Scientist: A phenylalanine stands out at this site, on a short helix beside the strands of the bacterial UPF0311 protein BN1012_Phect2948. Our binder is a 63-residue minibinder.

Target: MVAALKSEFLCSMAASLDASLPVGAGPIGNRMVAYVASGTVEGDKLKGEILPGGGDWALVRQDGCLVIDVRICIKTHDGAIIYVTYGGRMDIPADLQPKVFNPQTAESVDPADYYFRTCPLFETGDERYAWLNRIQAVGVGRLTSTGVSYDVHQIL

Starting binder: GVNPHVALNHAQLWLAILEMVSDEVYVSRMGDGGYNEKESLKIFPEYKEEAKEAIREAEEALQ

In silico complex, binder last:
Amino acid sequence: MVAALKSEFLCSMAASLDASLPVGAGPIGNRMVAYVASGTVEGDKLKGEILPGGGDWALVRQDGCLVIDVRICIKTHDGAIIYVTYGGRMDIPADLQPKVFNPQTAESVDPADYYFRTCPLFETGDERYAWLNRIQAVGVGRLTSTGVSYDVHQIL
Amino acid sequence: GVNPHVALNHAQLWLAILEMVSDEVYVSRMGDGGYNEKESLKIFPEYKEEAKEAIREAEEALQ
């Protein structure tokens, strides 16, 4: 009997960018570095803002899949600092790419029609949020008119 | 208004995909098993030009 994986919604995140740096196709893949300008985090147990200074060191592989590699910090509404790291995969069917990669049309595409998944890990020394240090999360990502968003679920 | 840094990043990601994959790899990812190589080969150069134009427009907005 296979055990069911259970999850619970944790928060939504939305981020925007202030730089995009095409490193280009090197021996590892086609690297794109994006710096985060700002963002929001909304949820019953976790609410705040995404601070500038983080980024995604994304890599496009020869199979067309985008490898996500993010480091950011959140400042909670009550002043805690939470460090977040995540990897992931973004794989968008070729016929959907023109709409998804255009911010004016990105939200017209149902995120269930492509694959954008992340595995966030949280780290903080603030006792109010120390429970975050012991969980694994999964994000369902989406490209939006303002950047990127995630619905983040805690694995139970 | 769209943030031009976001527009630039998304167009550059798209171009990065288009430049990394061969026509055959790209079309193999046109939905599960719904591959039409002839039609996909016609679209692929148009997508590259569209991504490059989007990059140019975003770069102009950033000047």

Colleague: That is the target's Phe101, and the binder's first helix lies against it. All the structures here are models, and every change in binding is computed, with none measured.

Scientist: The first step swaps the binder's histidine 5 to asparagine and asparagine 9 to histidine. What happens?

Colleague: Computed binding holds about level, so the parent sequence stays. Both positions, in the first helix, lose hydrogen bonds: position 5 to the target's Asp18 backbone, position 9 to its Ser20. A new bond from binder His10 to the target's Thr144 backbone may compensate.

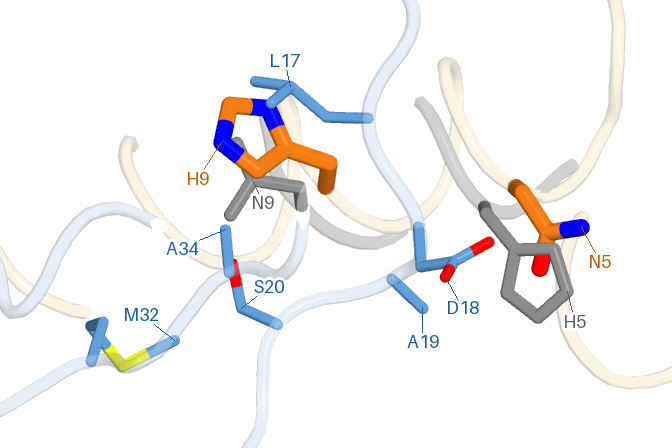
Histidine 5 to asparagine and asparagine 9 to histidine near target Leu17, Asp18 and Ser20, with old side chains gray, new ones orange and target residues blue. Only one of the repeated predictions is pictured each time, with dashes for its possible hydrogen bonds; a bond that most other predictions lack is treated as absent in the text.

Scientist: And histidine 5 to asparagine with glutamine 12 to leucine?

Colleague: That pair is predicted to diminish binding. Asn5 only grazes the target's strand. Gln12 hydrogen-bonds to target Ser20 and rests on Pro22 and Met32, whereas leucine cannot make that bond and hardly reaches the surface. The swaps' separate costs are unclear.

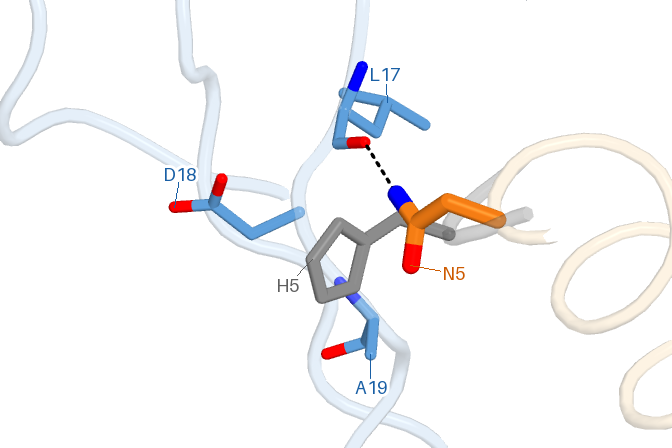
Histidine 5 to asparagine beside target Leu17, Asp18 and Ala19.

Scientist: What about asparagine 3 to tryptophan with leucine 13 to phenylalanine?

Colleague: The score is about even. In the binder's opening loop, tryptophan gives up Asn3's hydrogen bonds to target Ser16 and the Leu17 backbone. Phe13 keeps leucine's hydrophobic partners, target Met32, Leu66 and Phe101, and adds Leu17. A gain could be masking a loss.

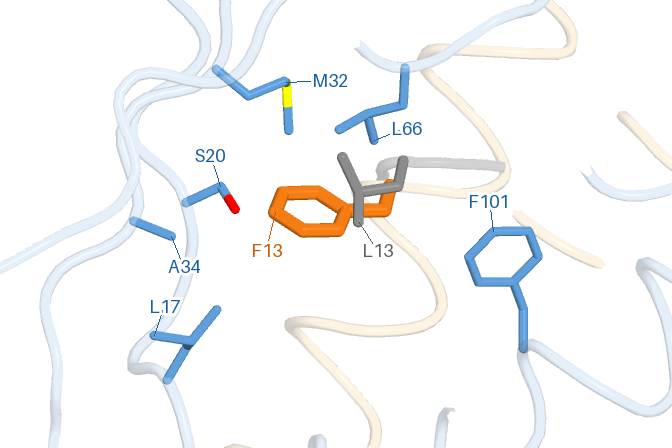
Leucine 13 to phenylalanine among target Leu17, Met32, Leu66 and Phe101.

Scientist: Leucine 8 to lysine, together with valine 21 to phenylalanine?

Colleague: This version underperforms in silico. Position 8 shifts from target Ser20 to Ala19. Phe21, in the loop after the first helix, presses on target Asp63 and Gly64, which valine only brushes. Meanwhile the binder's Val25 and Tyr26 lose their contacts, so the ring may be displacing the second helix.

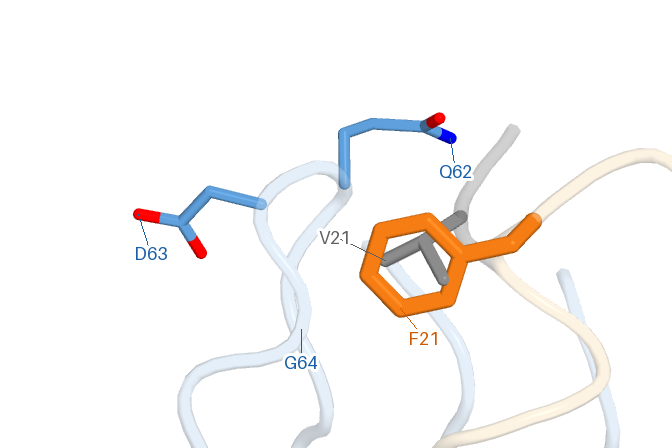
Valine 21 to phenylalanine beside target Gln62, Asp63 and Gly64.

Scientist: What does methionine 20 to asparagine do?

Colleague: It is predicted to boost binding, and it enters the parent sequence. At the end of the first helix, methionine lies across the target's Gly29, Asn30 and Val60 through Gln62. Asparagine covers less, but its amide hydrogen-bonds to the backbone of Val60 and Arg61. Satisfying those polar groups plausibly outweighs the lost packing and binder Ala16's lost bond to target Asn30.

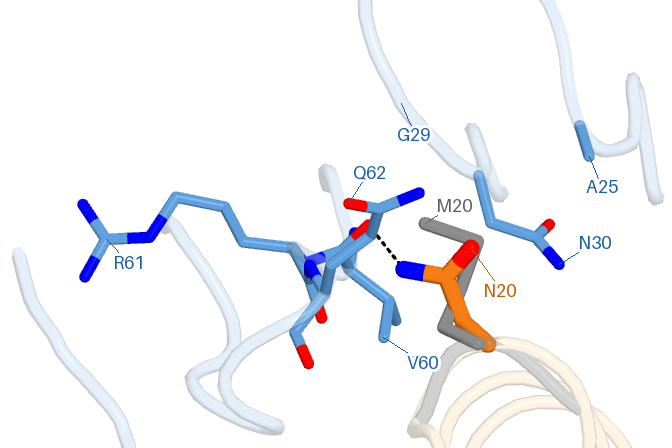
Methionine 20 to asparagine near target Asn30, Val60, Arg61 and Gln62.

Scientist: Next, alanine 16 to valine and leucine 18 to isoleucine.

Colleague: Computed binding goes down. Val16 adds target Asn30 and Met32 to alanine's contact with Val60, while position 18 still only skims Gln97. The binder's Asn3 and His5 lose their hydrogen bonds. Both new side chains branch close to the backbone, which helices tend to dislike, so helix strain is one possible cause.

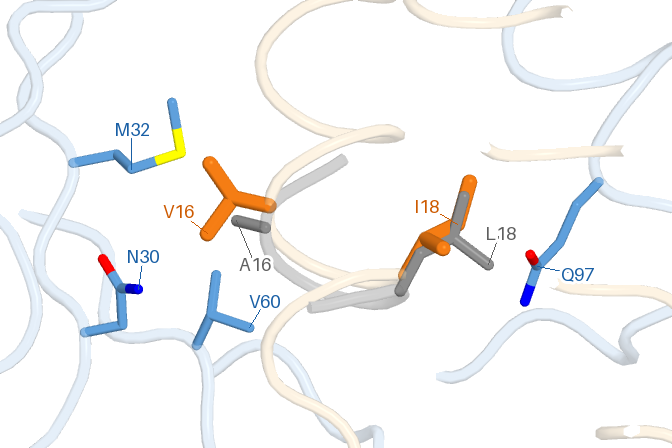
Alanine 16 to valine and leucine 18 to isoleucine, with target Asn30, Met32, Val60 and Gln97.

Scientist: And asparagine 3 to valine by itself?

Colleague: Predicted binding is essentially unchanged. Valine drops the bonds to target Ser16 and Leu17 and finds no lasting partner, though binder His5 picks up Ser16. Asn3's bonds appear dispensable.

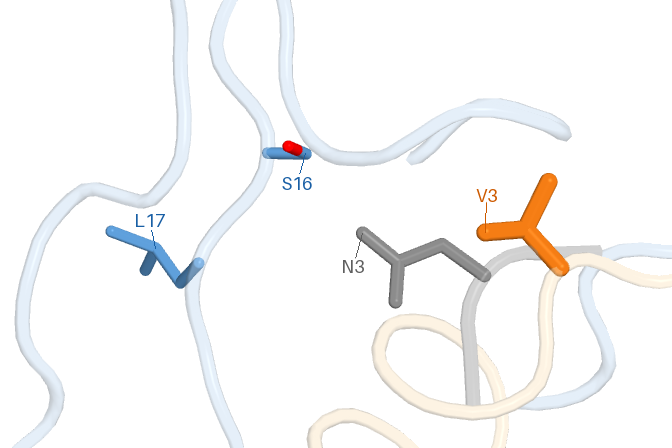
Asparagine 3 to valine beside target Ser16 and Leu17.

Scientist: How does tyrosine 47 to phenylalanine fare?

Colleague: It is superior by the score and joins the parent sequence. Either ring, reaching from the third helix, sits on target Pro98, and binder Trp14 loses its hydrogen bond to target Gln97. Removing a hydroxyl might suit a nonpolar contact, but these contacts don't explain the gain.

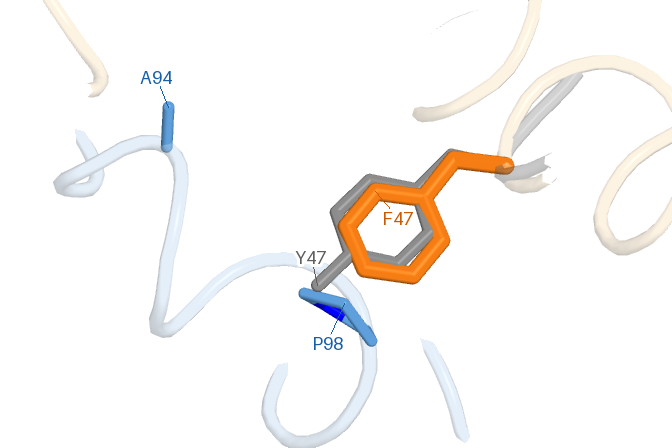
Tyrosine 47 to phenylalanine near target Ala94 and Pro98.

Scientist: Now alanine 7 to methionine with histidine 10 to threonine.

Colleague: The result is predicted to bind more weakly. Met7, like alanine, scarcely meets target Pro103. His10 spans target Phe101, Leu143 and Gly147; the shorter threonine keeps Phe101 and gains Pro103 but lets go of the others. An underfilled pocket is a reasonable guess, though the swaps come together.

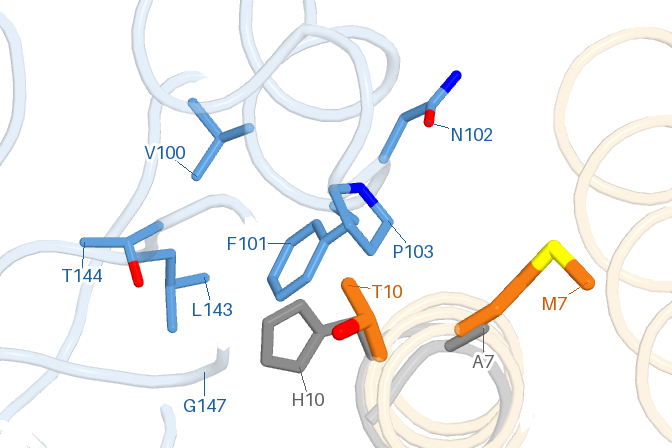
Histidine 10 to threonine and alanine 7 to methionine, with target Phe101, Pro103, Leu143 and Gly147.

Scientist: What about histidine 10 to phenylalanine with glycine 33 to alanine?

Colleague: Computed binding goes up, and both swaps are carried forward. Phe10 retains histidine's partners and adds target Asn102 and Pro103, as might suit a larger, greasier ring in a mostly nonpolar pocket. Ala33 settles against target Asp95, which glycine hardly reaches, and may steady the second helix. Neither can claim the credit alone.

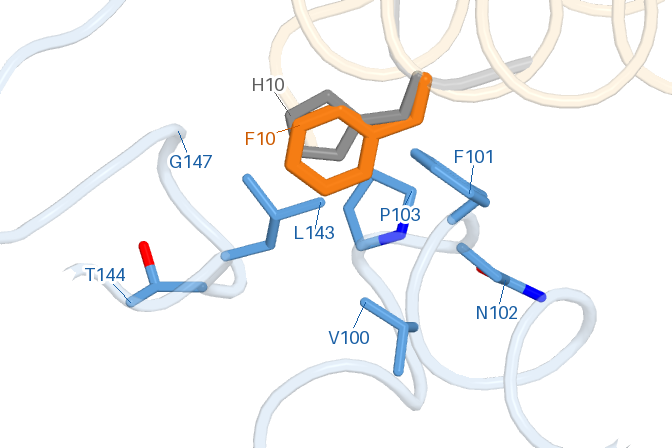
Histidine 10 to phenylalanine among target Phe101, Asn102, Pro103, Leu143 and Gly147.

Scientist: Glutamine 12 to leucine again, this time with valine 25 to leucine?

Colleague: They score about the same as the parent sequence, which stays. Leu12 loses the bond to target Ser20 but here keeps Pro22 and Met32, and Leu25 touches Asp63 as valine does. The earlier drop involving Leu12 therefore seems to depend on context.

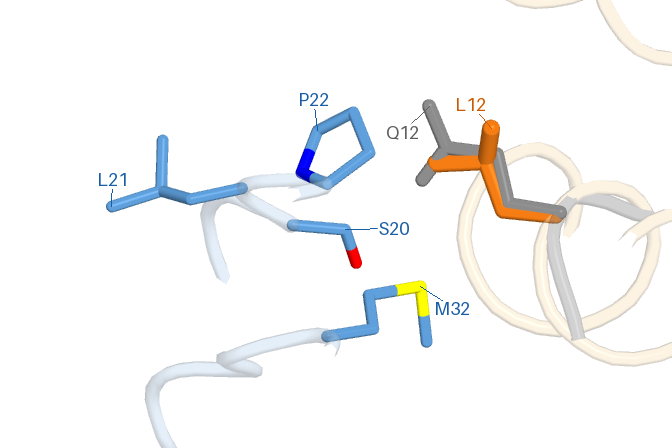
Glutamine 12 to leucine beside target Ser20, Pro22 and Met32.

Scientist: And leucine 13 to tyrosine with arginine 29 to glutamine?

Colleague: There is little difference in silico. Tyr13 keeps leucine's contacts and extends to target Met90. In the second helix, neutral Gln29 keeps a hydrogen bond to the target's Asp63 backbone but forfeits arginine's bond to Ile92 and salt bridge with Asp91. The effects may cancel, or both may be small.

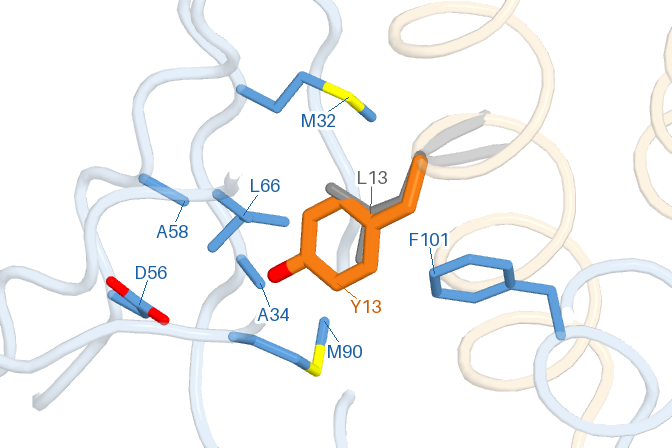
Leucine 13 to tyrosine among target Met32, Leu66, Met90 and Phe101.

Scientist: What comes of valine 21 to lysine?

Colleague: It is predicted to bind far more weakly. Like valine, lysine only brushes target Gln62, Asp63 and Gly64, forming no salt bridge with the aspartate. Binder Val25 loses Asp63, while Trp14 regains its bond to target Gln97. An unpaired charge could be costly here, but the contacts don't account for so large a drop.

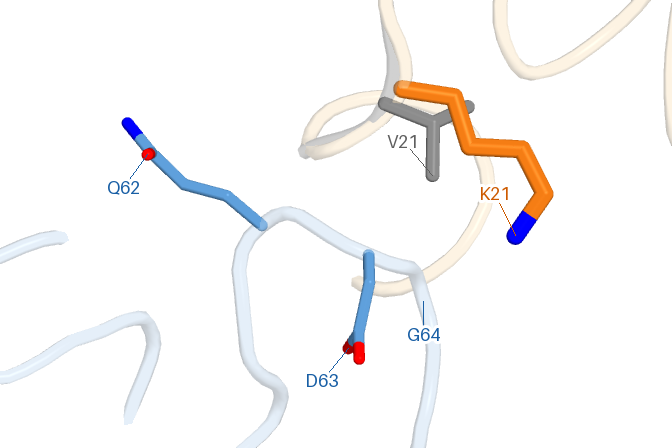
Valine 21 to lysine near target Gln62, Asp63 and Gly64.

Scientist: And valine 21 to methionine?

Colleague: Computed binding barely moves, so valine stays. Methionine rests against target Asp63 and Gly64 without dislodging binder Val25. Since it is long but uncharged, length alone probably isn't lysine's problem.

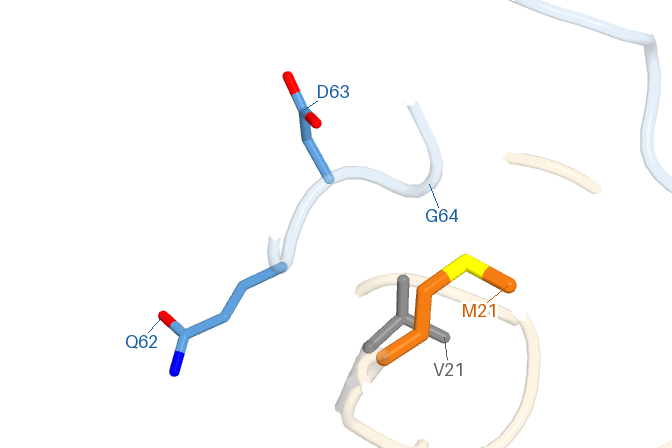
Valine 21 to methionine near target Gln62, Asp63 and Gly64.

Scientist: What about phenylalanine 10 to isoleucine?

Colleague: That is inferior by the score. Isoleucine holds target Phe101 and Pro103 but loses Asn102, Leu143 and Gly147, and binder Asn3's hydrogen bonds go too. Threonine shows a similar footprint, suggesting that this pocket needs the reach of a ring as well as nonpolar surface.

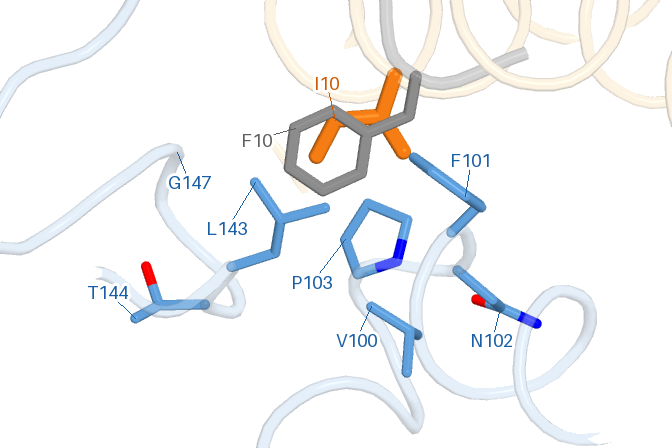
Phenylalanine 10 to isoleucine among target Phe101, Pro103, Leu143 and Gly147.

Scientist: Alanine 7 to serine?

Colleague: The prediction is more or less flat. Serine loosens alanine's contact with target Pro103. Farther along, binder Asn20 loses its bonds to the target backbone and leans on Asn30, which cautions against crediting those bonds alone for its earlier gain.

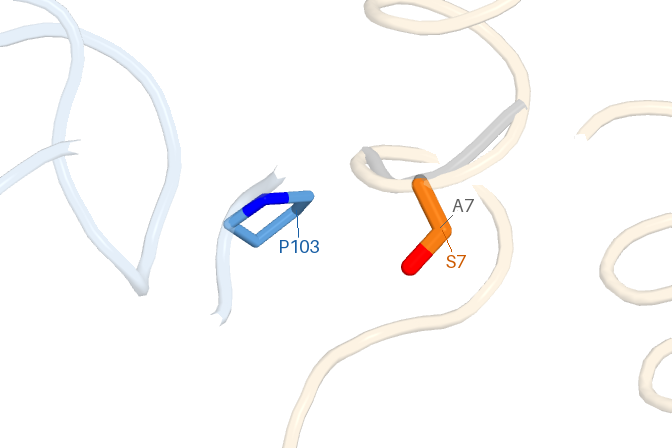
Alanine 7 to serine beside target Pro103.

Scientist: And the reversal, phenylalanine 47 to tyrosine?

Colleague: It roughly ties in silico, and Phe47 stays. Both rings lie on target Pro98. Because restoring the hydroxyl has no clear cost, phenylalanine's earlier advantage looks uncertain or dependent on the surrounding sequence.

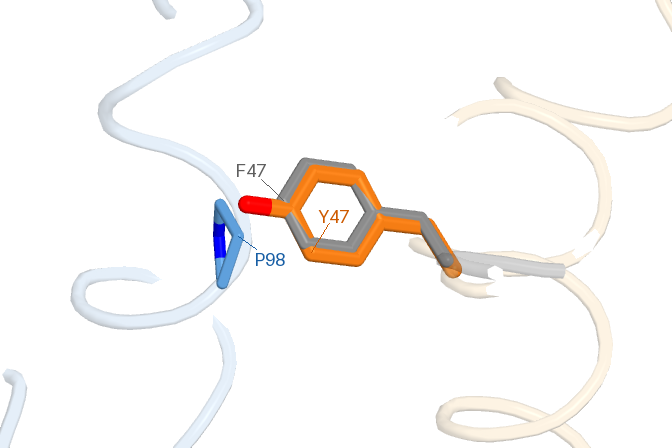
Phenylalanine 47 to tyrosine beside target Pro98.

Scientist: How about isoleucine 17 to valine?

Colleague: Predicted binding stays much as it is, and the swap is not kept. This first-helix position retains target Val60 and Gly64 and exchanges Phe101 for Leu66, so either hydrophobic side chain seems to fit.

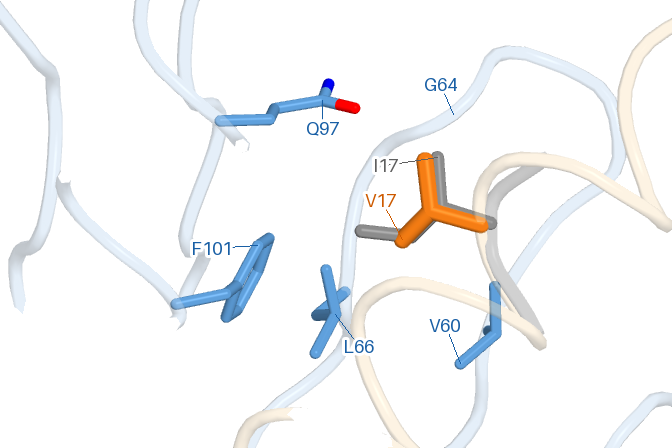
Isoleucine 17 to valine among target Val60, Gly64, Leu66 and Phe101.

Scientist: Which design comes out best overall?

Colleague: The one carrying methionine 20 to asparagine, tyrosine 47 to phenylalanine, histidine 10 to phenylalanine and glycine 33 to alanine. It is predicted to bind far more tightly than the start, with a confidently modelled interface.

Its sequence: GVNPHVALNFAQLWLAILENVSDEVYVSRMGDAGYNEKESLKIFPEFKEEAKEAIREAEEALQ

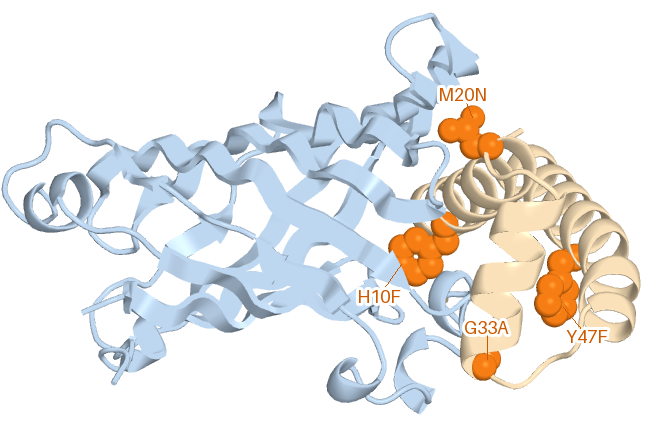
The whole final complex, with the target pale blue, the binder pale orange and side chains that differ from the start as orange spheres.

Scientist: So what does this target want from a binder?

Colleague: The predictions favor a helix that surrounds target Phe101 with hydrophobic side chains: an aromatic ring at binder position 10 reaching Leu143 and Gly147, supported by Leu13, Trp14 and Ile17, with some latitude at 13 and 17. They favor asparagine over methionine at 20, beside the target's Val60 and Arg61 backbone. The favored design also has alanine at 33 against target Asp95 and a ring at 47 on Pro98. Binder His5, Asn9, Gln12 and Arg29 supply polar contacts, though each can be replaced in some combination.

The models argue against short branched residues at 10 and, most strongly, lysine at 21, where valine or methionine serves. Less certainly, since these swaps come paired, they disfavor phenylalanine at 21 and branched replacements at 16 and 18.